# An antibody Fv against a gammaproteobacterial DNA-binding protein

The surface covered by this Fv, on a DNA-binding protein from Gammaproteobacteria, comprised a largely hydrophobic helical patch, an adjoining loop and part of the C-terminal tail.

Target sequence: MIKERVITIIKHSGMKNPELEAQTGIGRYTWQNIRNKPERELKTEEIEAVVKLYPHYALWIASGEIAPEIGQTSPEYDEVNSKLDSRAEG

Starting Fv: VH: QVQLQQSGPRLVRPSQTLSLTCAISGDSVSSRFVVWSWIRQSPSRGLEWLGRTFYFLVWIDDYAVSVKSRITVNPDTSRNQFTLQLNSVTPEDTALYYCARLTLIKSRFGGILDYWGQGTLVTVSS VL: QSALTQPASVSGSPGQSITISCTGTSSDIGRHNFVSWYQQHPDKAPKVLLYEVSKRPSGVSSRFSGSKSGNTASLTISGLQAEDQADYHCSSINSNYQPVFGGGTKLTVL

The two are predicted to dock like this:
């Protein structure tokens, strides 16, 4: 559940493992294991690292819900709404 | 019952920092599904949202573009309060300042500003 | 000025219905159903009347109703009463998902 949403964000970002290490401080081989091993569960610090990169996805990561009224969205929501409106990156 | 009690100075000189505190009872500043906000009101501009802070796995803040370079909203979990700091004030910052809670409505995660502080009239003048 | 446009004042007699408009753009009211209305009596904080265009929180009279068409939202107060004399504020969210308010409308009950 949470891992699937984290993986979705990582894939959507297009970041490779070296860039993920640079942005999060979590080793590139850790990200390789997260992506490639279905049984590998996320640690709390790994979840928090992704939330810090994408704070507007925090609610979605934690619960699968969105609250656009307070700017809490999902990658799918942003993709659909980018055609009607531009939400500035950052 | 939730109550928001404001405190802080009512007179601030230009170029100084305006600091206000909103103390929370009946809820926690780190409660999930609530958002803590600062809003001000003046005769010329009406209600104006300034910023918010909330806790979803990490602390998140968000500020109005008009004040983004000068504002900080800080949660304080040990005192169960949140603060507004607005730097480099001018007479245009004279207003009635409110803190408020936005509660996400569980059935749709829509939100309402359901509890407001009593208001603090802040005058910026030399 | 205000991101949302409201009439400065409206008036009505007891028992009548009145409507207060709130006009925004396709980026706020026209894009989302996050329109709220607040009532503010003198020297009091605002109190929520409606959220999500037309939904009433518990304890708000059914005399208050809301609607939206295109970029304009409307608050209707039916069966006008003396205690309805107050300022009324609309709000929505902007393209950055931040709250924006109308300039406010003073309702006078004659």
């Amino acid at each position: 559940m949470i891992k699937e949403r984290v993986i979705t964000i990582i894939k959507h970002s297009g970041m490779k493992n070296p860039e993920l290490e640079a942005q999060t401080g979590i080793g590139r081989y850790t990200w390789q294991n997260i992506r490639n091993k279905p049984e590998r569960e996320l640690k709390t610090e790994e979840i928090e690292a992704v939330v810090k990169l994408y704070p507007h996805y925090a609610l979605w990561i934690a619960s699968g819900e969105i609250a656009p009224e307070i700017g809490q969205t999902s990658p799918e929501y942003d993709e659909v709404n980018s055609k009607l409106d531009s939400r500035a990156e950052g | 019952q939730v109550q928001l009690q404001q405190s802080g100075p009512r007179l601030v000189r230009p170029s100084q920092t305006l600091s206000l505190t909103c103390a929370i009872s009946g809820d926690s500043v780190s409660s999930r599904f609530v958002v803590w906000s600062w809003i001000r009101q003046s005769p010329s501009r009406g209600l104006e949202w300034l910023g918010r802070t909330f806790y979803f796995l990490v602390w998140i803040d968000d500020y109005a573009v008009s004040v983004k370079s000068r504002i900080t909203v800080n949660p304080d979990t040990s005192r169960n309060q949140f603060t507004l700091q607005l730097n480099s004030v001018t007479p245009e910052d004279t207003a009635l300042y409110y803190c408020a809670r936005l509660t996400l409505i569980k059935s749709r995660f829509g939100g309402i500003l359901d509890y407001w502080g009593q208001g603090t009239l802040v005058t910026v003048s030399s | 000025q205000s991101a949302l446009t409201q009439p400065a004042s409206v008036s009505g007699s007891p028992g009548q219905s009145i409507t207060i408009s709130c006009t925004g753009t396709s980026s706020d009211i026209g894009r989302h159903n996050f329109v709220s209305w607040y009532q503010q009596h003198p020297d009091k904080a605002p109190k929520v009347l409606l959220y999500e265009v037309s939904k009433r929180p518990s304890g708000v009279s059914s005399r208050f109703s809301g609607s939206k068409s295109g970029n304009t939202a409307s608050l209707t107060i039916s069966g006008l009463q003396a205690e309805d004399q107050a300022d009324y504020h609309c709000s929505s969210i902007n393209s950055n998902y931040q709250p924006v308010f109308g300039g406010g409308t003073k309702l006078t009950v004659l």

All structures and binding outcomes here were computed, with no experimental backing. Binder residues carry HC or LC for the heavy or light chain, and unprefixed residues belong to the target. Numbering is sequential along each chain rather than by an antibody scheme. Each variant was compared with the baseline, the best design up to that point.

## 1. HC R52→L

Given HC R52→L, the binder was predicted to bind far worse. The CDR-H2 arginine had lain against I70 and hydrogen-bonded to its backbone, whereas the variant could not be placed reliably on the target. A leucine side chain cannot donate that bond, which probably helped to position the target loop. Arginine stayed.

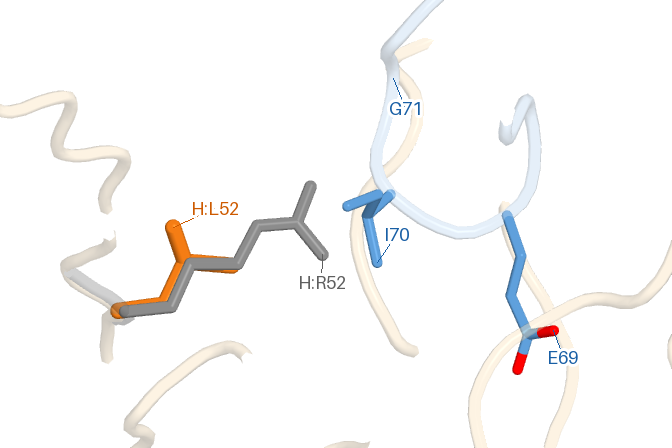
HC R52→L laid onto the baseline pose, with the old side chain gray, the new one orange and target E69, I70 and G71 blue. The close-ups each come from a single predicted structure, whose polar contacts are dashed; the description keeps to bonds found in a majority of the models.

## 2. HC F109→H and LC F34→G

With HC F109→H and LC F34→G, the modelled association deteriorated. In CDR-H3, HC F109 had rested on E65, while histidine only grazed P68 and E69. In CDR-L1, LC F34 had covered P68 and E69, and glycine made no lasting contact. Losing that cover was a plausible cause, although the two effects could not be separated. Neither edit was kept.

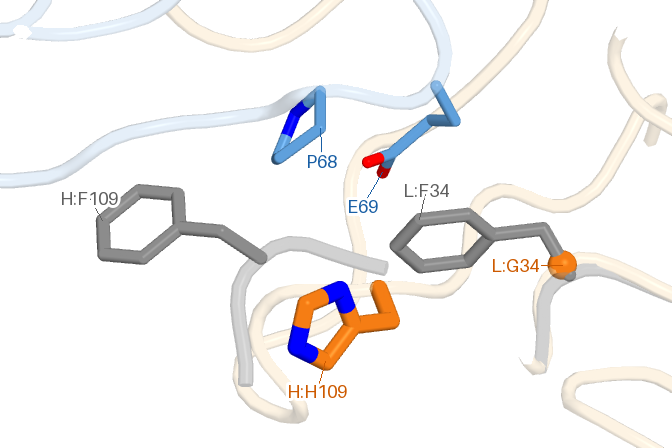
HC F109→H and LC F34→G near P68 and E69, with the old binder laid onto the new pose.

## 3. LC I93→H

LC I93→H reduced predicted binding. Like isoleucine, the CDR-L3 histidine lay against E69, and it added a hydrogen bond to that residue's backbone. HC F109 meanwhile shifted from E65 to P68. The new bond may not have repaid the cost of burying a polar ring, and isoleucine was retained.

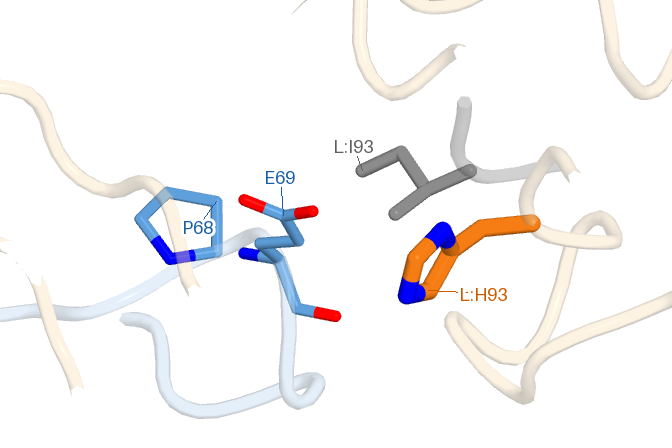
LC I93→H beside P68 and E69.

## 4. HC V58→T

For a binder carrying HC V58→T, affinity was expected to fall sharply. The CDR-H2 valine had touched V51 on the helical patch, and the variant had no dependable bound arrangement. Threonine is nearly the same shape but replaces a methyl with a hydroxyl, so polarity was the likely problem. The edit was dropped.

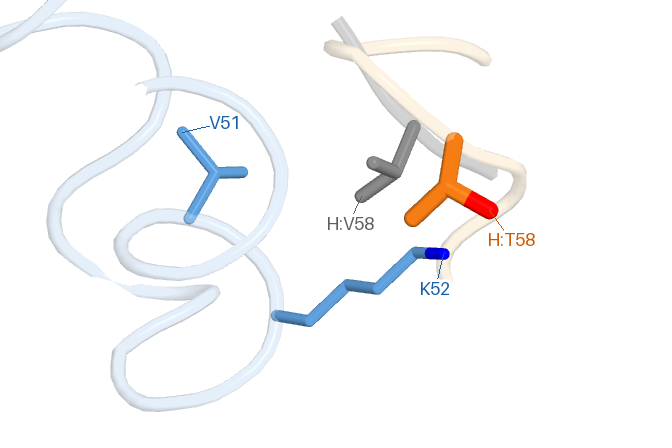
HC V58→T laid onto the baseline pose, with V51 and K52.

## 5. HC F56→T and HC L102→Y

Given HC F56→T and HC L102→Y, the Fv was predicted to bind much more weakly. HC F56 had spanned A58 and L59 on the helix and I70 and Q72 on the loop, while HC L102 had met I70. No trustworthy complex emerged to show the new contacts. Lost hydrophobic surface, crowding by tyrosine or both could have been responsible, and the baseline stood.

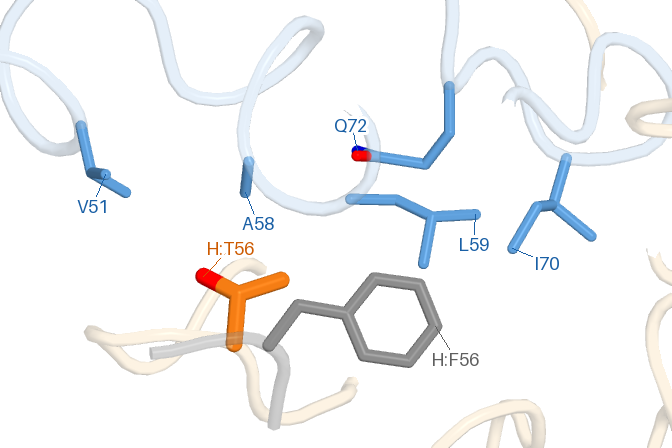
HC F56→T laid onto the baseline pose, among V51, A58, L59, I70 and Q72.

## 6. LC F34→S

With LC F34→S, the computed association weakened. Serine still reached E69 but lost P68. Aromatic rings stack well against proline, and a small hydroxyl side chain probably offered no substitute. Phenylalanine remained.

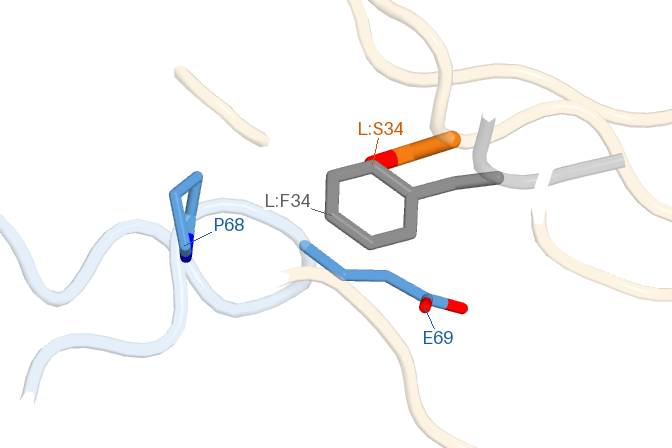
LC F34→S beside P68 and E69.

## 7. LC F34→H

In this binder, LC F34→H lowered predicted binding. Histidine also held E69 and let go of P68. Elsewhere, the backbone of HC G110 gained a hydrogen bond to E69, and HC F109 left E65. Glycine, serine and histidine had now all lost the proline contact, suggesting that it needed a larger, more hydrophobic side chain. The edit was set aside.

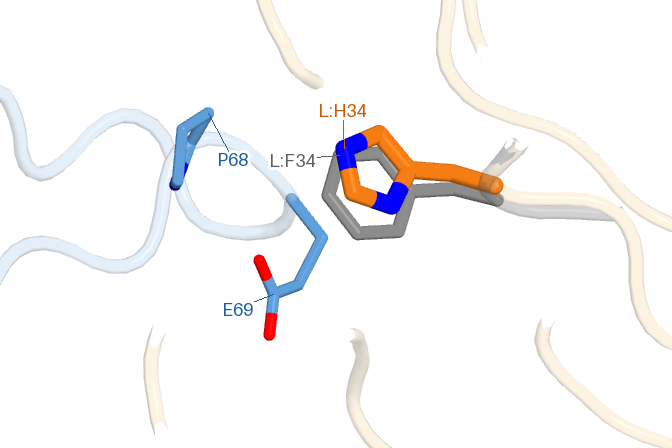
LC F34→H beside P68 and E69.

## 8. HC L104→A and LC H32→W

For an Fv carrying HC L104→A and LC H32→W, predicted affinity fell steeply. HC L104 in CDR-H3 had contacted A67 and I70, whereas LC H32 in CDR-L1 had no stable partner on the target. The variant's placement was too uncertain to interpret. Alanine may have left a gap, or tryptophan may have disturbed its surroundings. Both edits were discarded.

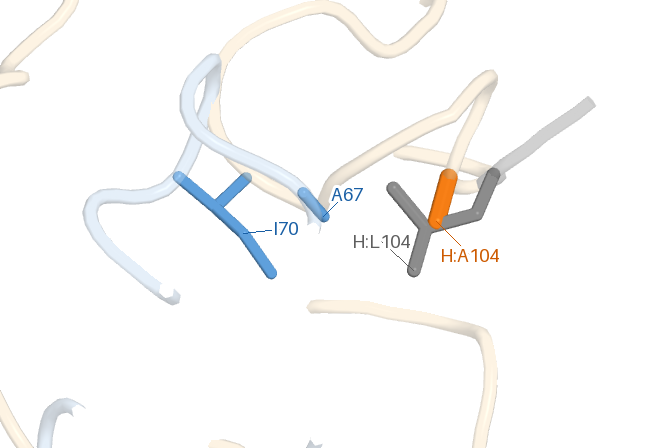
HC L104→A laid onto the baseline pose, with A67 and I70.

## 9. HC F56→V

Given HC F56→V, the binder was predicted to bind better. Of the phenylalanine's partners, A58, L59, I70 and Q72, valine kept only A58. HC F109 also lost E65, and LC R31 lost its salt bridge to D85. These losses did not explain the gain, though a compact side chain may have let CDR-H2 settle more comfortably against the helix. The similarly sized threonine in variant 5 was no clean comparison, being polar and paired with another edit. This variant became the baseline.

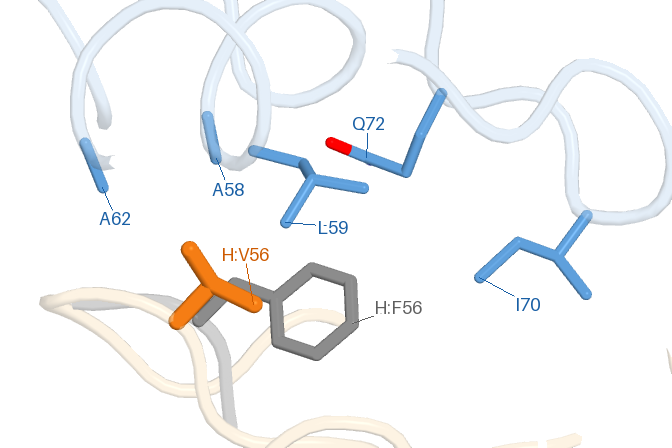
HC F56→V among A58, L59, A62, I70 and Q72.

## 10. HC F54→Y

With HC F54→Y, the modelled association improved. In the new baseline, this CDR-H2 ring lay against I70 and Q72. Tyrosine preserved both contacts and added a hydrogen bond to Q72. The benefit probably came from gaining a polar partner without giving up aromatic packing, and the edit was carried forward.

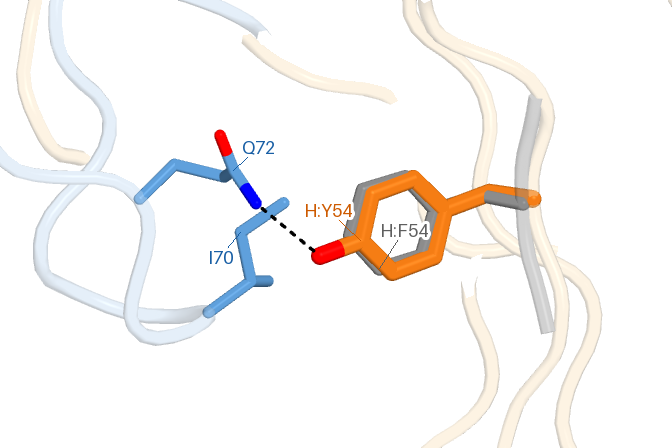
HC F54→Y beside I70 and Q72.

## 11. LC Y97→T

LC Y97→T greatly reduced predicted binding. The CDR-L3 tyrosine had reached from P68 and G71 in the loop to R87 in the tail. Threonine met only I70 and G71, and a new contact between HC L104 and E69 did not compensate. The large ring appeared to bridge two parts of the target that a short side chain could not span, and tyrosine stayed.

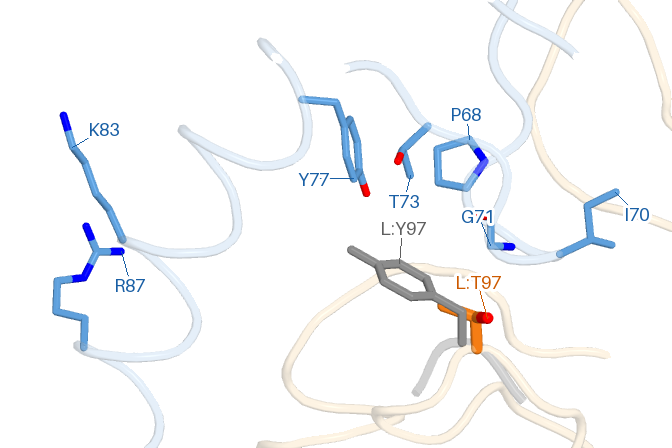
LC Y97→T with target residues including P68, I70, G71, Y77 and R87.

## 12. HC L104→V

For a binder carrying HC L104→V, affinity was expected to fall. Valine retained I70 but no longer touched A67. Since both side chains are aliphatic, leucine's reach or shape seemed to matter, which also fitted the paired alanine edit in variant 8. Leucine was kept.

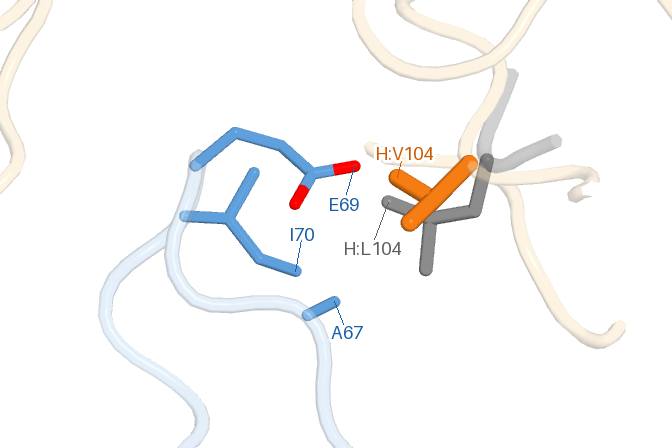
HC L104→V near A67, E69 and I70.

## 13. HC V58→I and HC F109→N

Given HC V58→I and HC F109→N, the Fv was predicted to bind more tightly. HC V58 by now contacted E48, V51 and K52, and isoleucine kept the same partners. HC F109 had been resting on I66 and P68, whereas asparagine made no persistent contact. Isoleucine may have filled the space along the helix better, or CDR-H3 may have benefited from shedding a bulky ring. Neither edit was tested alone, and both entered the baseline.

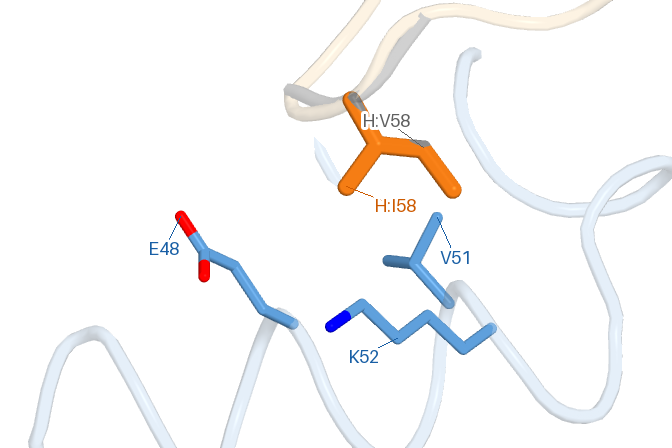
HC V58→I beside E48, V51 and K52.

## 14. HC F33→Y and LC S95→Y

With HC F33→Y and LC S95→Y, the computed association held about steady. In CDR-H1, tyrosine firmed up a glancing contact with L59. In CDR-L3, serine had brushed L84, D85 and S86, and tyrosine brushed only D85. Both changes may have been minor, or they may have offset each other. Neither was adopted.

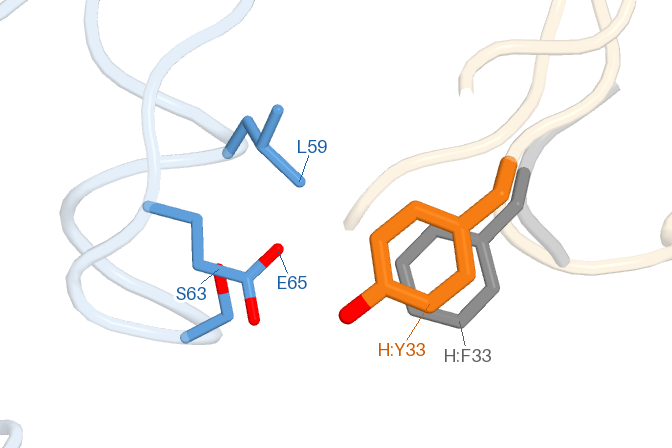
HC F33→Y near L59, S63 and E65.

## 15. HC L57→Y

In this binder, HC L57→Y weakened predicted binding. The CDR-H2 leucine had nestled among V51, I61 and A62. Tyrosine kept V51 and A62 but exchanged I61 for I47, while HC V56 lost L59 and LC R31 lost L84. Losses on both chains suggested that the larger ring had nudged the Fv out of position. The baseline was unchanged.

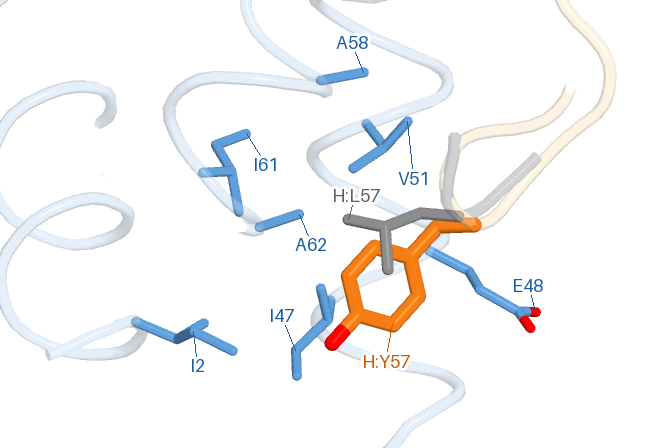
HC L57→Y among target residues including I47, V51, I61 and A62.

## The best design and what the target favors

Variant 13 was the best overall, combining HC F54→Y, HC F56→V, HC V58→I and HC F109→N with the original light chain. It was predicted to bind far better than the starting Fv, and its interface was modelled with confidence.

Final Fv: VH: QVQLQQSGPRLVRPSQTLSLTCAISGDSVSSRFVVWSWIRQSPSRGLEWLGRTYYVLIWIDDYAVSVKSRITVNPDTSRNQFTLQLNSVTPEDTALYYCARLTLIKSRNGGILDYWGQGTLVTVSS VL: QSALTQPASVSGSPGQSITISCTGTSSDIGRHNFVSWYQQHPDKAPKVLLYEVSKRPSGVSSRFSGSKSGNTASLTISGLQAEDQADYHCSSINSNYQPVFGGGTKLTVL

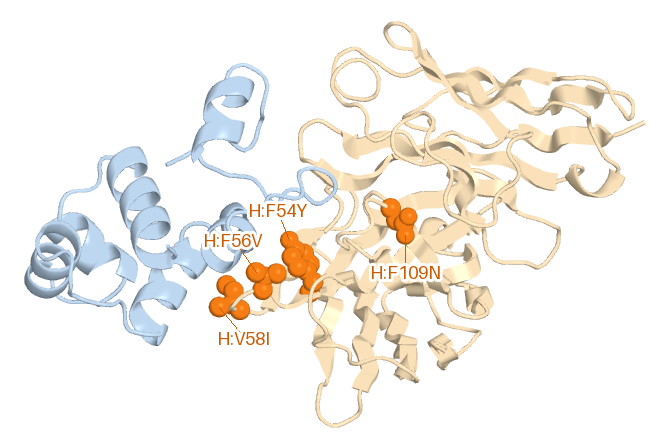
The final complex, with the target pale blue, the binder pale orange and side chains that differ from the start as orange spheres.

On the helical patch, the predictions favored aliphatic side chains in CDR-H2: a compact HC V56 against A58 and L59, HC L57 among V51, I61 and A62, and HC I58 along E48, V51 and K52. Aromatic rings fared worse at HC positions 56 and 57, as did a hydroxyl at HC position 58.

On the loop, they favored surrounding I70 with HC L102, HC L104, HC Y54 and HC R52, with the arginine bonding to its backbone and the tyrosine to Q72. The light chain did best with hydrophobic LC F34 over P68 and E69, LC I93 against E69, and the large ring of LC Y97 linking the loop to Y77, D85 and R87. LC R31 and LC N96 also met the tail, at L84 and S86, but were never varied.

The predictions argued against shortening the side chains that covered the loop, or trading their hydrophobic character for a polar contact. An added hydrogen bond accompanied an improvement only where the original ring and its packing were preserved.